Scientist: The target is a YdhG-like domain-containing protein from Pseudomonadota. The site is a helix with a neighbouring strand and loops, and the binder is a nanobody, numbered sequentially.

Target: MTTPDSYMDGLKHPEKPLIEALCGVVRALDPQVVEIVKWNAPSFVYDGKDFATLHLRAKRGIGLILHTGVKAKDHSGFAPIDDPQGLLKWLAADRAMISFDSLETLKAGEAVLTAILRQWLTRL

Starting binder: QLQLVESGGGLVQAGGSLRLSCTASGSTYAMGWFRQGPGKEREFVAVIVVKTGATYYVDSVKGRFTISRDNAKNTLYLQMNSLKSEDTAVYYCAANKKPFTSFDYWGKGTRVTVSS

Colleague: All structures and effects here are computed, not measured. Each design is compared with the best so far, the reference.

Scientist: Take K to S at position 98 with S to Y at 102. Binder K98 grazes target Q85, G86 and L87, and binder S102 hydrogen-bonds to target D101. Is the pair deleterious to binding?

Colleague: Yes, severely, in the prediction. No reliable pose emerges, so contacts cannot show which edit is responsible.

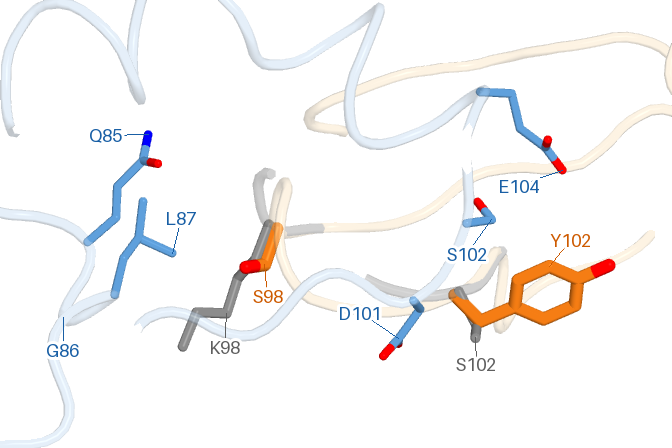
K to S at 98 and S to Y at 102, overlaid on the reference pose near target Q85 and D101, with old side chains gray, new ones orange and target residues blue. Throughout, dashed lines are the polar contacts of just the one model drawn; the text goes by what most predictions agree on, which may be fewer bonds.

Scientist: Binder T101 brushes target D101 and T105. In what direction, if any, does T to S at position 101 move binding?

Colleague: Sharply upward, as modelled, and this becomes the reference. The backbone of binder S101 hydrogen-bonds to target T105, binder F100 gains a backbone bond with target S102, and binder D104 forms a salt bridge with target R60. Shedding a methyl group may let this particular loop settle better.

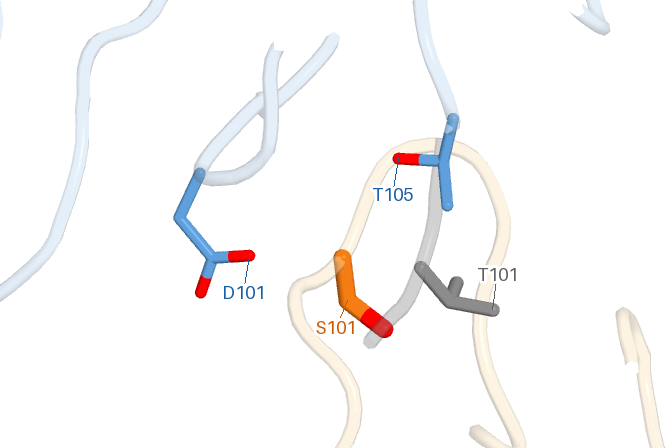
T to S at 101, beside target D101 and T105.

Scientist: Now F to L at position 100 with S to Y at 102. Binder F100 nestles among target L87, I98, F100, L106 and G109, while binder S102 bonds to target R60 and D101. Is binding tighter or looser?

Colleague: Looser, by prediction. The leucine lacks the contact with target I98 and the backbone bonds. The tyrosine still bonds to target R60 but only rests against D101, so lost hydrogen bonding may contribute.

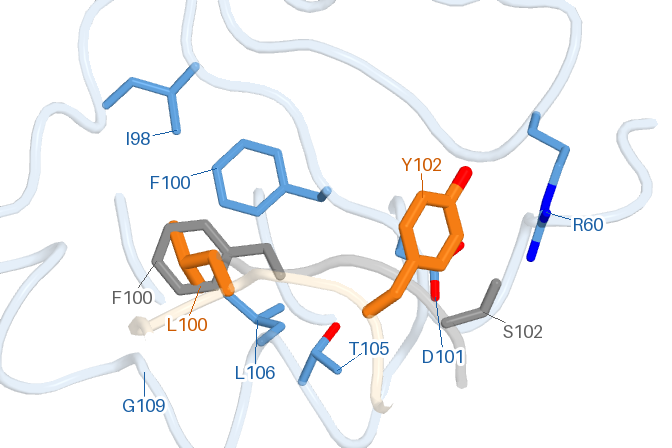
F to L at 100 and S to Y at 102, with target R60, I98 and D101.

Scientist: Binder Y56 lies against target E104, K107 and A108, and binder F103 against target T105. Is Y to R at position 56 with F to V at 103 deleterious?

Colleague: Yes, predicted binding falls steeply, with no dependable pose. Removing two aromatic rings may strip packing from the helix, though their effects cannot be separated.

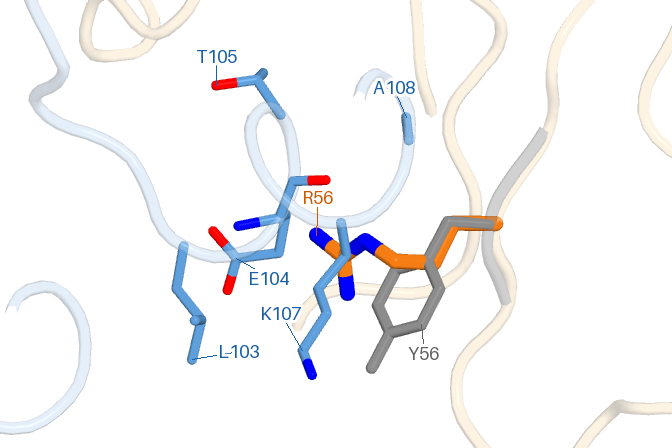
Y to R at 56, overlaid on the reference pose near target E104, K107 and A108.

Scientist: Which way does F to L at position 100 alone, in that same hydrophobic patch, move binding?

Colleague: Computed binding stays about level, and the reference stands. Leucine keeps target L87, F100, L106 and G109, and new helix contacts from binder Y29, F34 and V47 may offset the lost backbone bonds. This suggests the tyrosine at 102 is what hurts when paired with it.

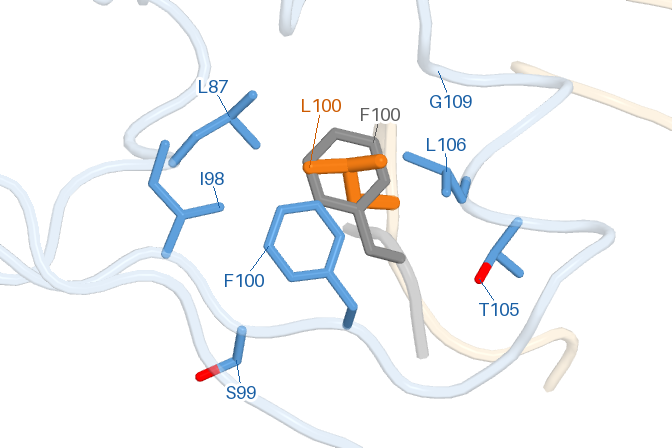
F to L at 100, among target L87, I98, F100 and L106.

Scientist: With F to Y at position 103, where the ring meets target T105, does the binder hold more tightly or more loosely?

Colleague: Far more loosely, the prediction says, with no trustworthy pose. Only a hydroxyl is added, so perhaps this spot cannot accommodate its length or polarity.

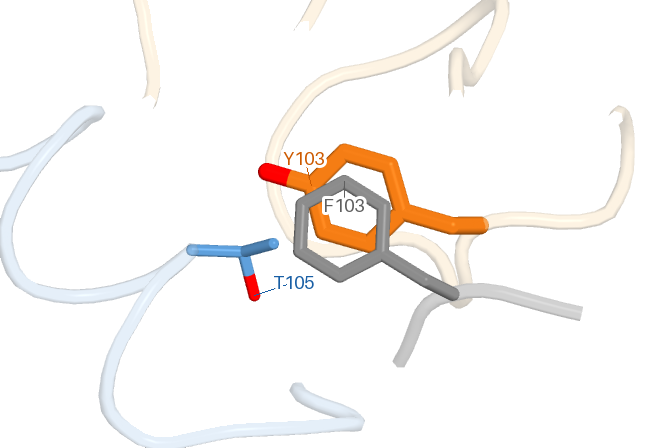
F to Y at 103, beside target T105.

Scientist: Consider Y to E at position 56 with F to G at 100, replacing the rings on the target's helix and hydrophobic patch. Is that deleterious?

Colleague: Yes, heavily, as computed, and the binder cannot be placed with confidence. Glycine would leave the patch unfilled, and glutamate might repel target E104.

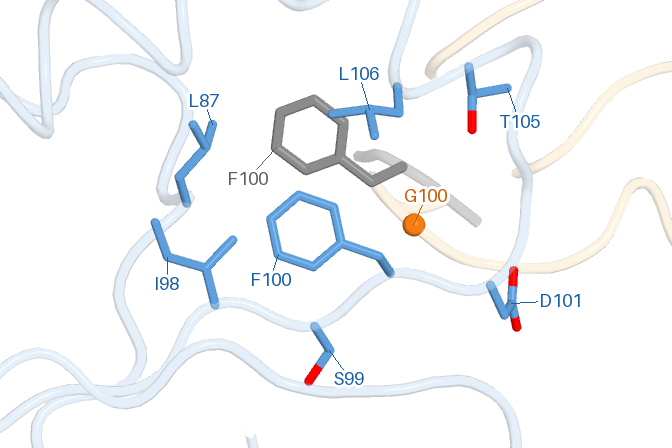
F to G at 100, overlaid on the reference pose near target L87, I98 and F100.

Scientist: Binder S102 bonds to target R60 and D101. Where does S to N at position 102 take binding?

Colleague: Downward, in the model. Asparagine keeps the backbone bond and packing with target D101 but loses serine's side-chain bonds, and neighbouring backbone bonds disappear too. The small hydroxyl seems to fit this version of the loop better.

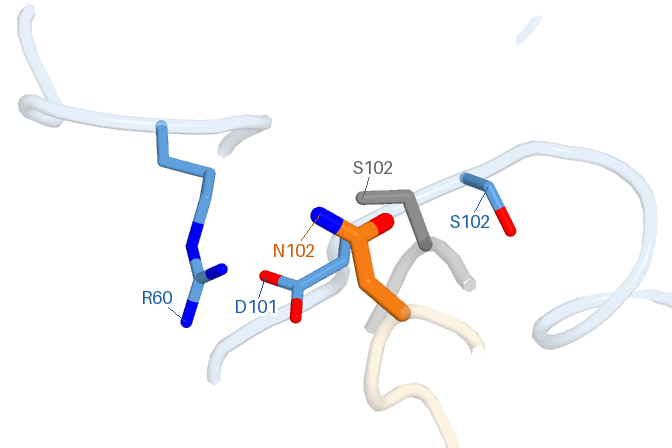
S to N at 102, with target R60, D101 and S102.

Scientist: Next is Y to E at position 56 with D to Q at 104. The tyrosine covers target E104, K107 and A108, and the aspartate pairs with target R60. Tighter or looser?

Colleague: Predicted binding is looser. Binder E56 loses target E104, and binder Q104, being uncharged, forms no salt bridge and only skims target R60. Either loss could matter.

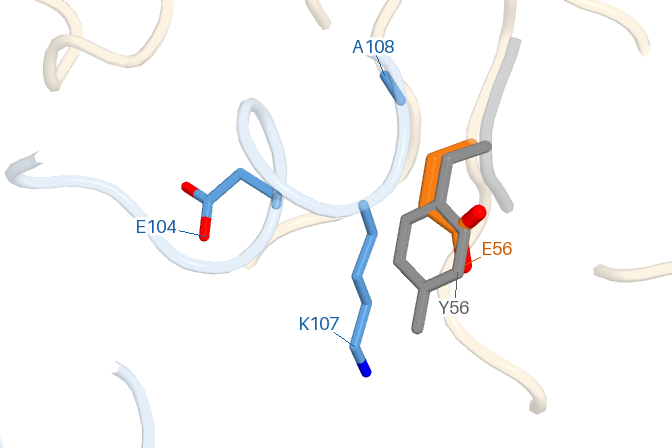
Y to E at 56, beside target E104, K107 and A108.

Scientist: Is V to A at position 49 with D to E at 104 deleterious? The valine touches target A108, and the aspartate makes that salt bridge.

Colleague: No, it is predicted to be advantageous, and both edits carry forward. Binder A49 still touches target A108, while binder E104 has no lasting contact. Binder V47 gains target E104 and A108, and binder Y29 gains target G109. The smaller alanine may let the helix nestle closer, but neither edit is isolated. The salt bridge appears dispensable.

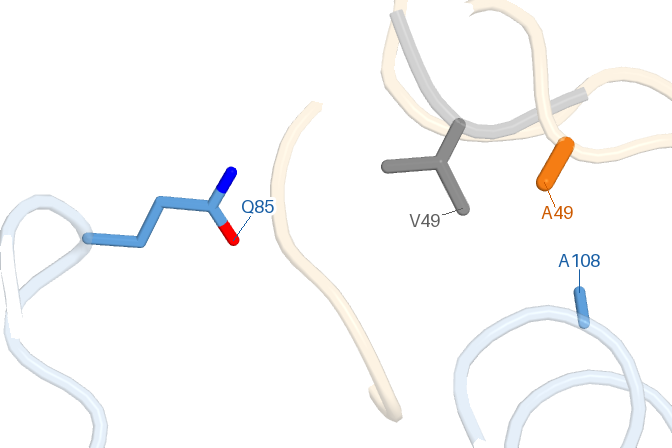
V to A at 49, with target Q85 and A108.

Scientist: Binder T52 just reaches target A108. In what direction, if any, does T to S at position 52 move binding?

Colleague: Modelled binding stays put, so threonine remains. Serine's contact is equally faint, suggesting the methyl group contributes little.

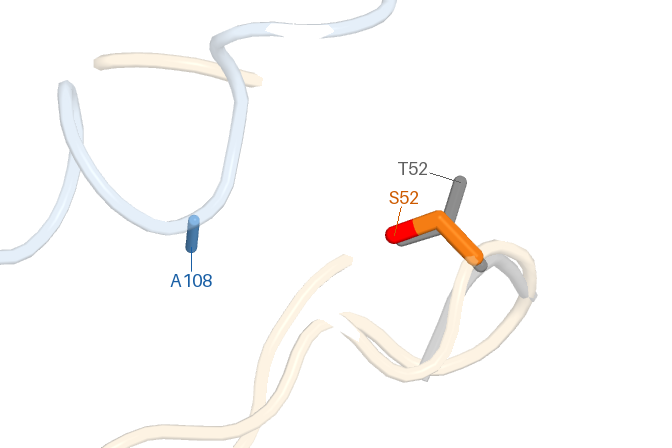
T to S at 52, near target A108.

Scientist: What about T to A at position 28 with K to R at 98? The threonine has no stable contact, and the lysine grazes target Q85. Tighter or looser?

Colleague: Neither; it is expected to bind about as well, and neither edit is kept. Binder A28 stays uninvolved. Binder R98 bonds to the backbone of target Q85 and G86, without evident benefit.

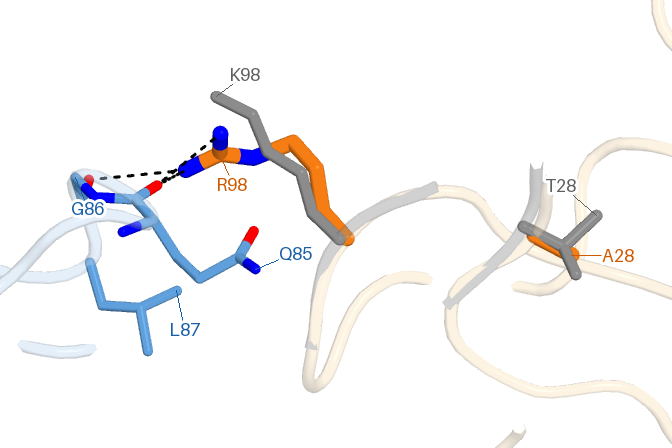
T to A at 28 and K to R at 98, with target Q85, G86 and L87.

Scientist: Binder Y56 now rests on target L103, E104 and K107, and binder P99 on target Q85 and L87. Is Y to L at position 56 with P to Y at 99 deleterious?

Colleague: Yes, strongly, by prediction, leaving no credible pose. Leucine may cover the helix poorly, or the binder's loop may need proline's rigidity.

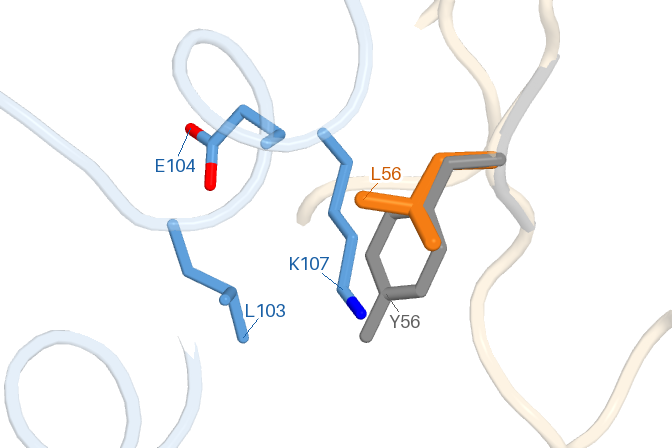
Y to L at 56, overlaid on the reference pose near target L103, E104 and K107.

Scientist: Take Y to R at position 56, on that same helix, with S to Q at 101, where serine now only brushes target D101 and T105. Which way does binding go?

Colleague: Far downward in the prediction, with no settled pose. Both designs with arginine at 56 fare badly, which casts suspicion on it, but each carries another edit.

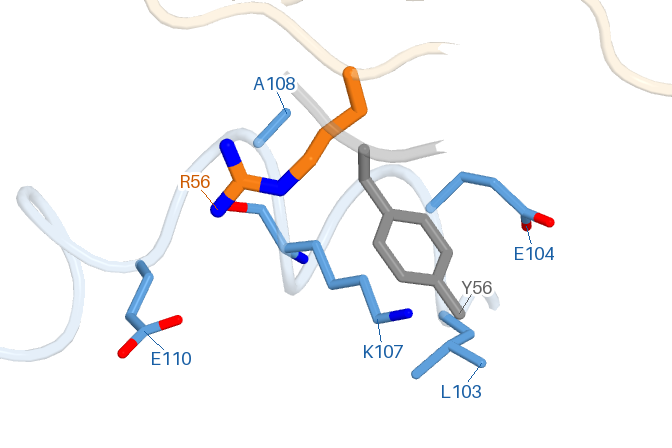
Y to R at 56, near target L103, E104 and K107.

Scientist: Binder Y29 lies on target G109 and V112, and binder S102 bonds to target D101. Does Y to F at position 29 with S to N at 102 bind more tightly or more loosely?

Colleague: More tightly, as computed, making it the reference. Binder F29 keeps the same partners, and binder N102 keeps packing and a backbone bond with target D101. Since asparagine alone hurts in an earlier design, the gain may come from a less polar ring on a nonpolar surface, though the backgrounds differ.

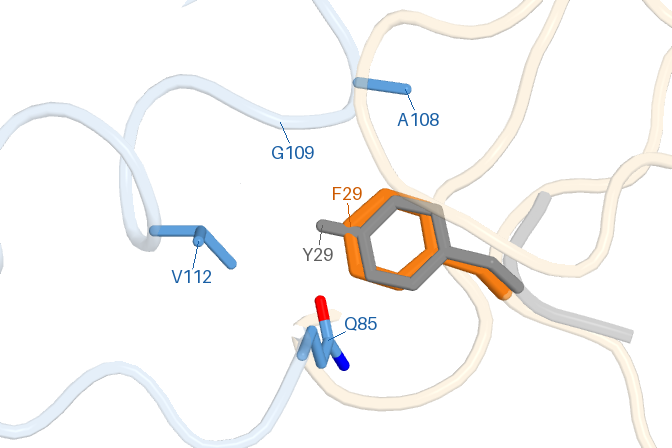
Y to F at 29, beside target G109 and V112.

Scientist: Is S to T at position 101 with N to S at 102 deleterious? The serine skims target D101 and T105, and the asparagine holds target D101.

Colleague: No, it is predicted to be neutral, so the reference stays. Binder T101 touches just as lightly, and binder S102 regains side-chain bonds to target R60 and D101. The edits may cancel, or serine at 101 may matter less in this background.

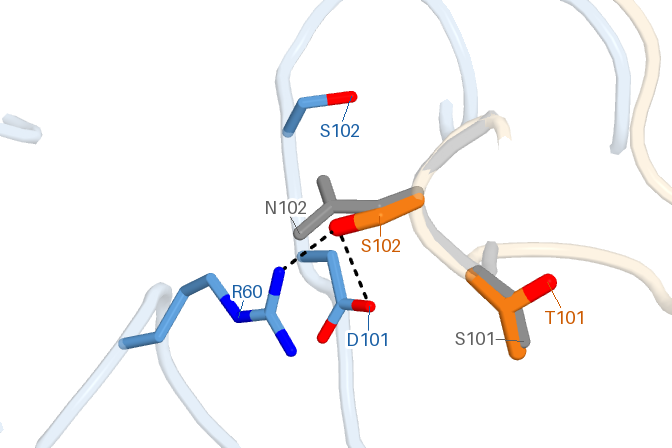
S to T at 101 and N to S at 102, with target R60 and D101.

Scientist: Binder P99 meets target Q85, L87 and V112, while binder S101 grazes target D101 and T105. Where does P to R at position 99 with S to Y at 101 move binding?

Colleague: Steeply downward, as modelled, with no convincing pose. Two bulky side chains flanking binder F100 may distort its loop.

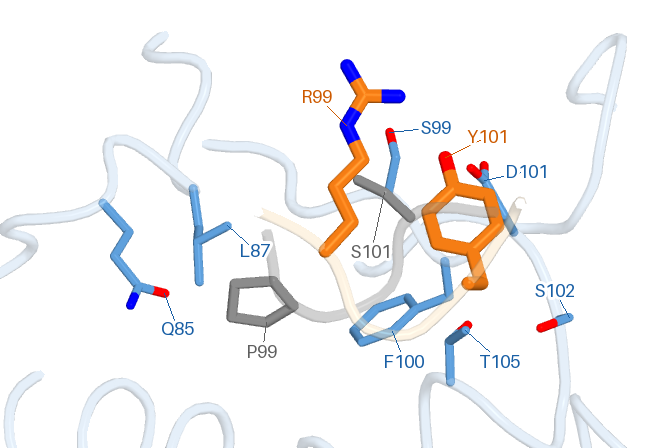
P to R at 99 and S to Y at 101, overlaid on the reference pose near target Q85, L87, D101 and T105.

Scientist: Which design is best overall?

Colleague: The one with Y to F at 29, V to A at 49, T to S at 101, S to N at 102 and D to E at 104. Its predicted binding is far better than the start's, with a confidently modelled interface.

Final binder: QLQLVESGGGLVQAGGSLRLSCTASGSTFAMGWFRQGPGKEREFVAVIAVKTGATYYVDSVKGRFTISRDNAKNTLYLQMNSLKSEDTAVYYCAANKKPFSNFEYWGKGTRVTVSS

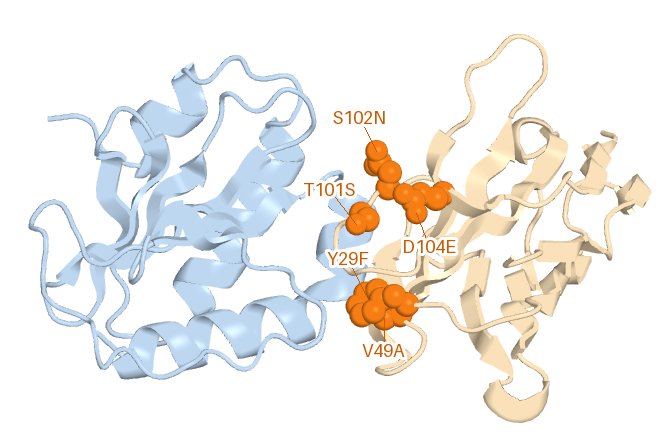
The final complex, with the target pale blue, the binder pale orange and side chains that differ from the start as orange spheres.

Scientist: So what does this target want from a binder?

Colleague: The predictions favor a large hydrophobic side chain at binder position 100, phenylalanine or leucine, between the target's strand and helix. Along the helix they favor binder F29, Y56 and F103, supported by F44, V47 and a small A49. In the binder's loop they favor proline at 99, serine or threonine at 101, and serine or asparagine at 102, bonded through the backbone to target D101. A salt bridge to target R60 looks optional.

They disfavor tyrosine at binder position 103. On the weaker evidence of paired edits, they also disfavor replacing Y56, glycine at 100, and bulky residues at 99, 101 or 102.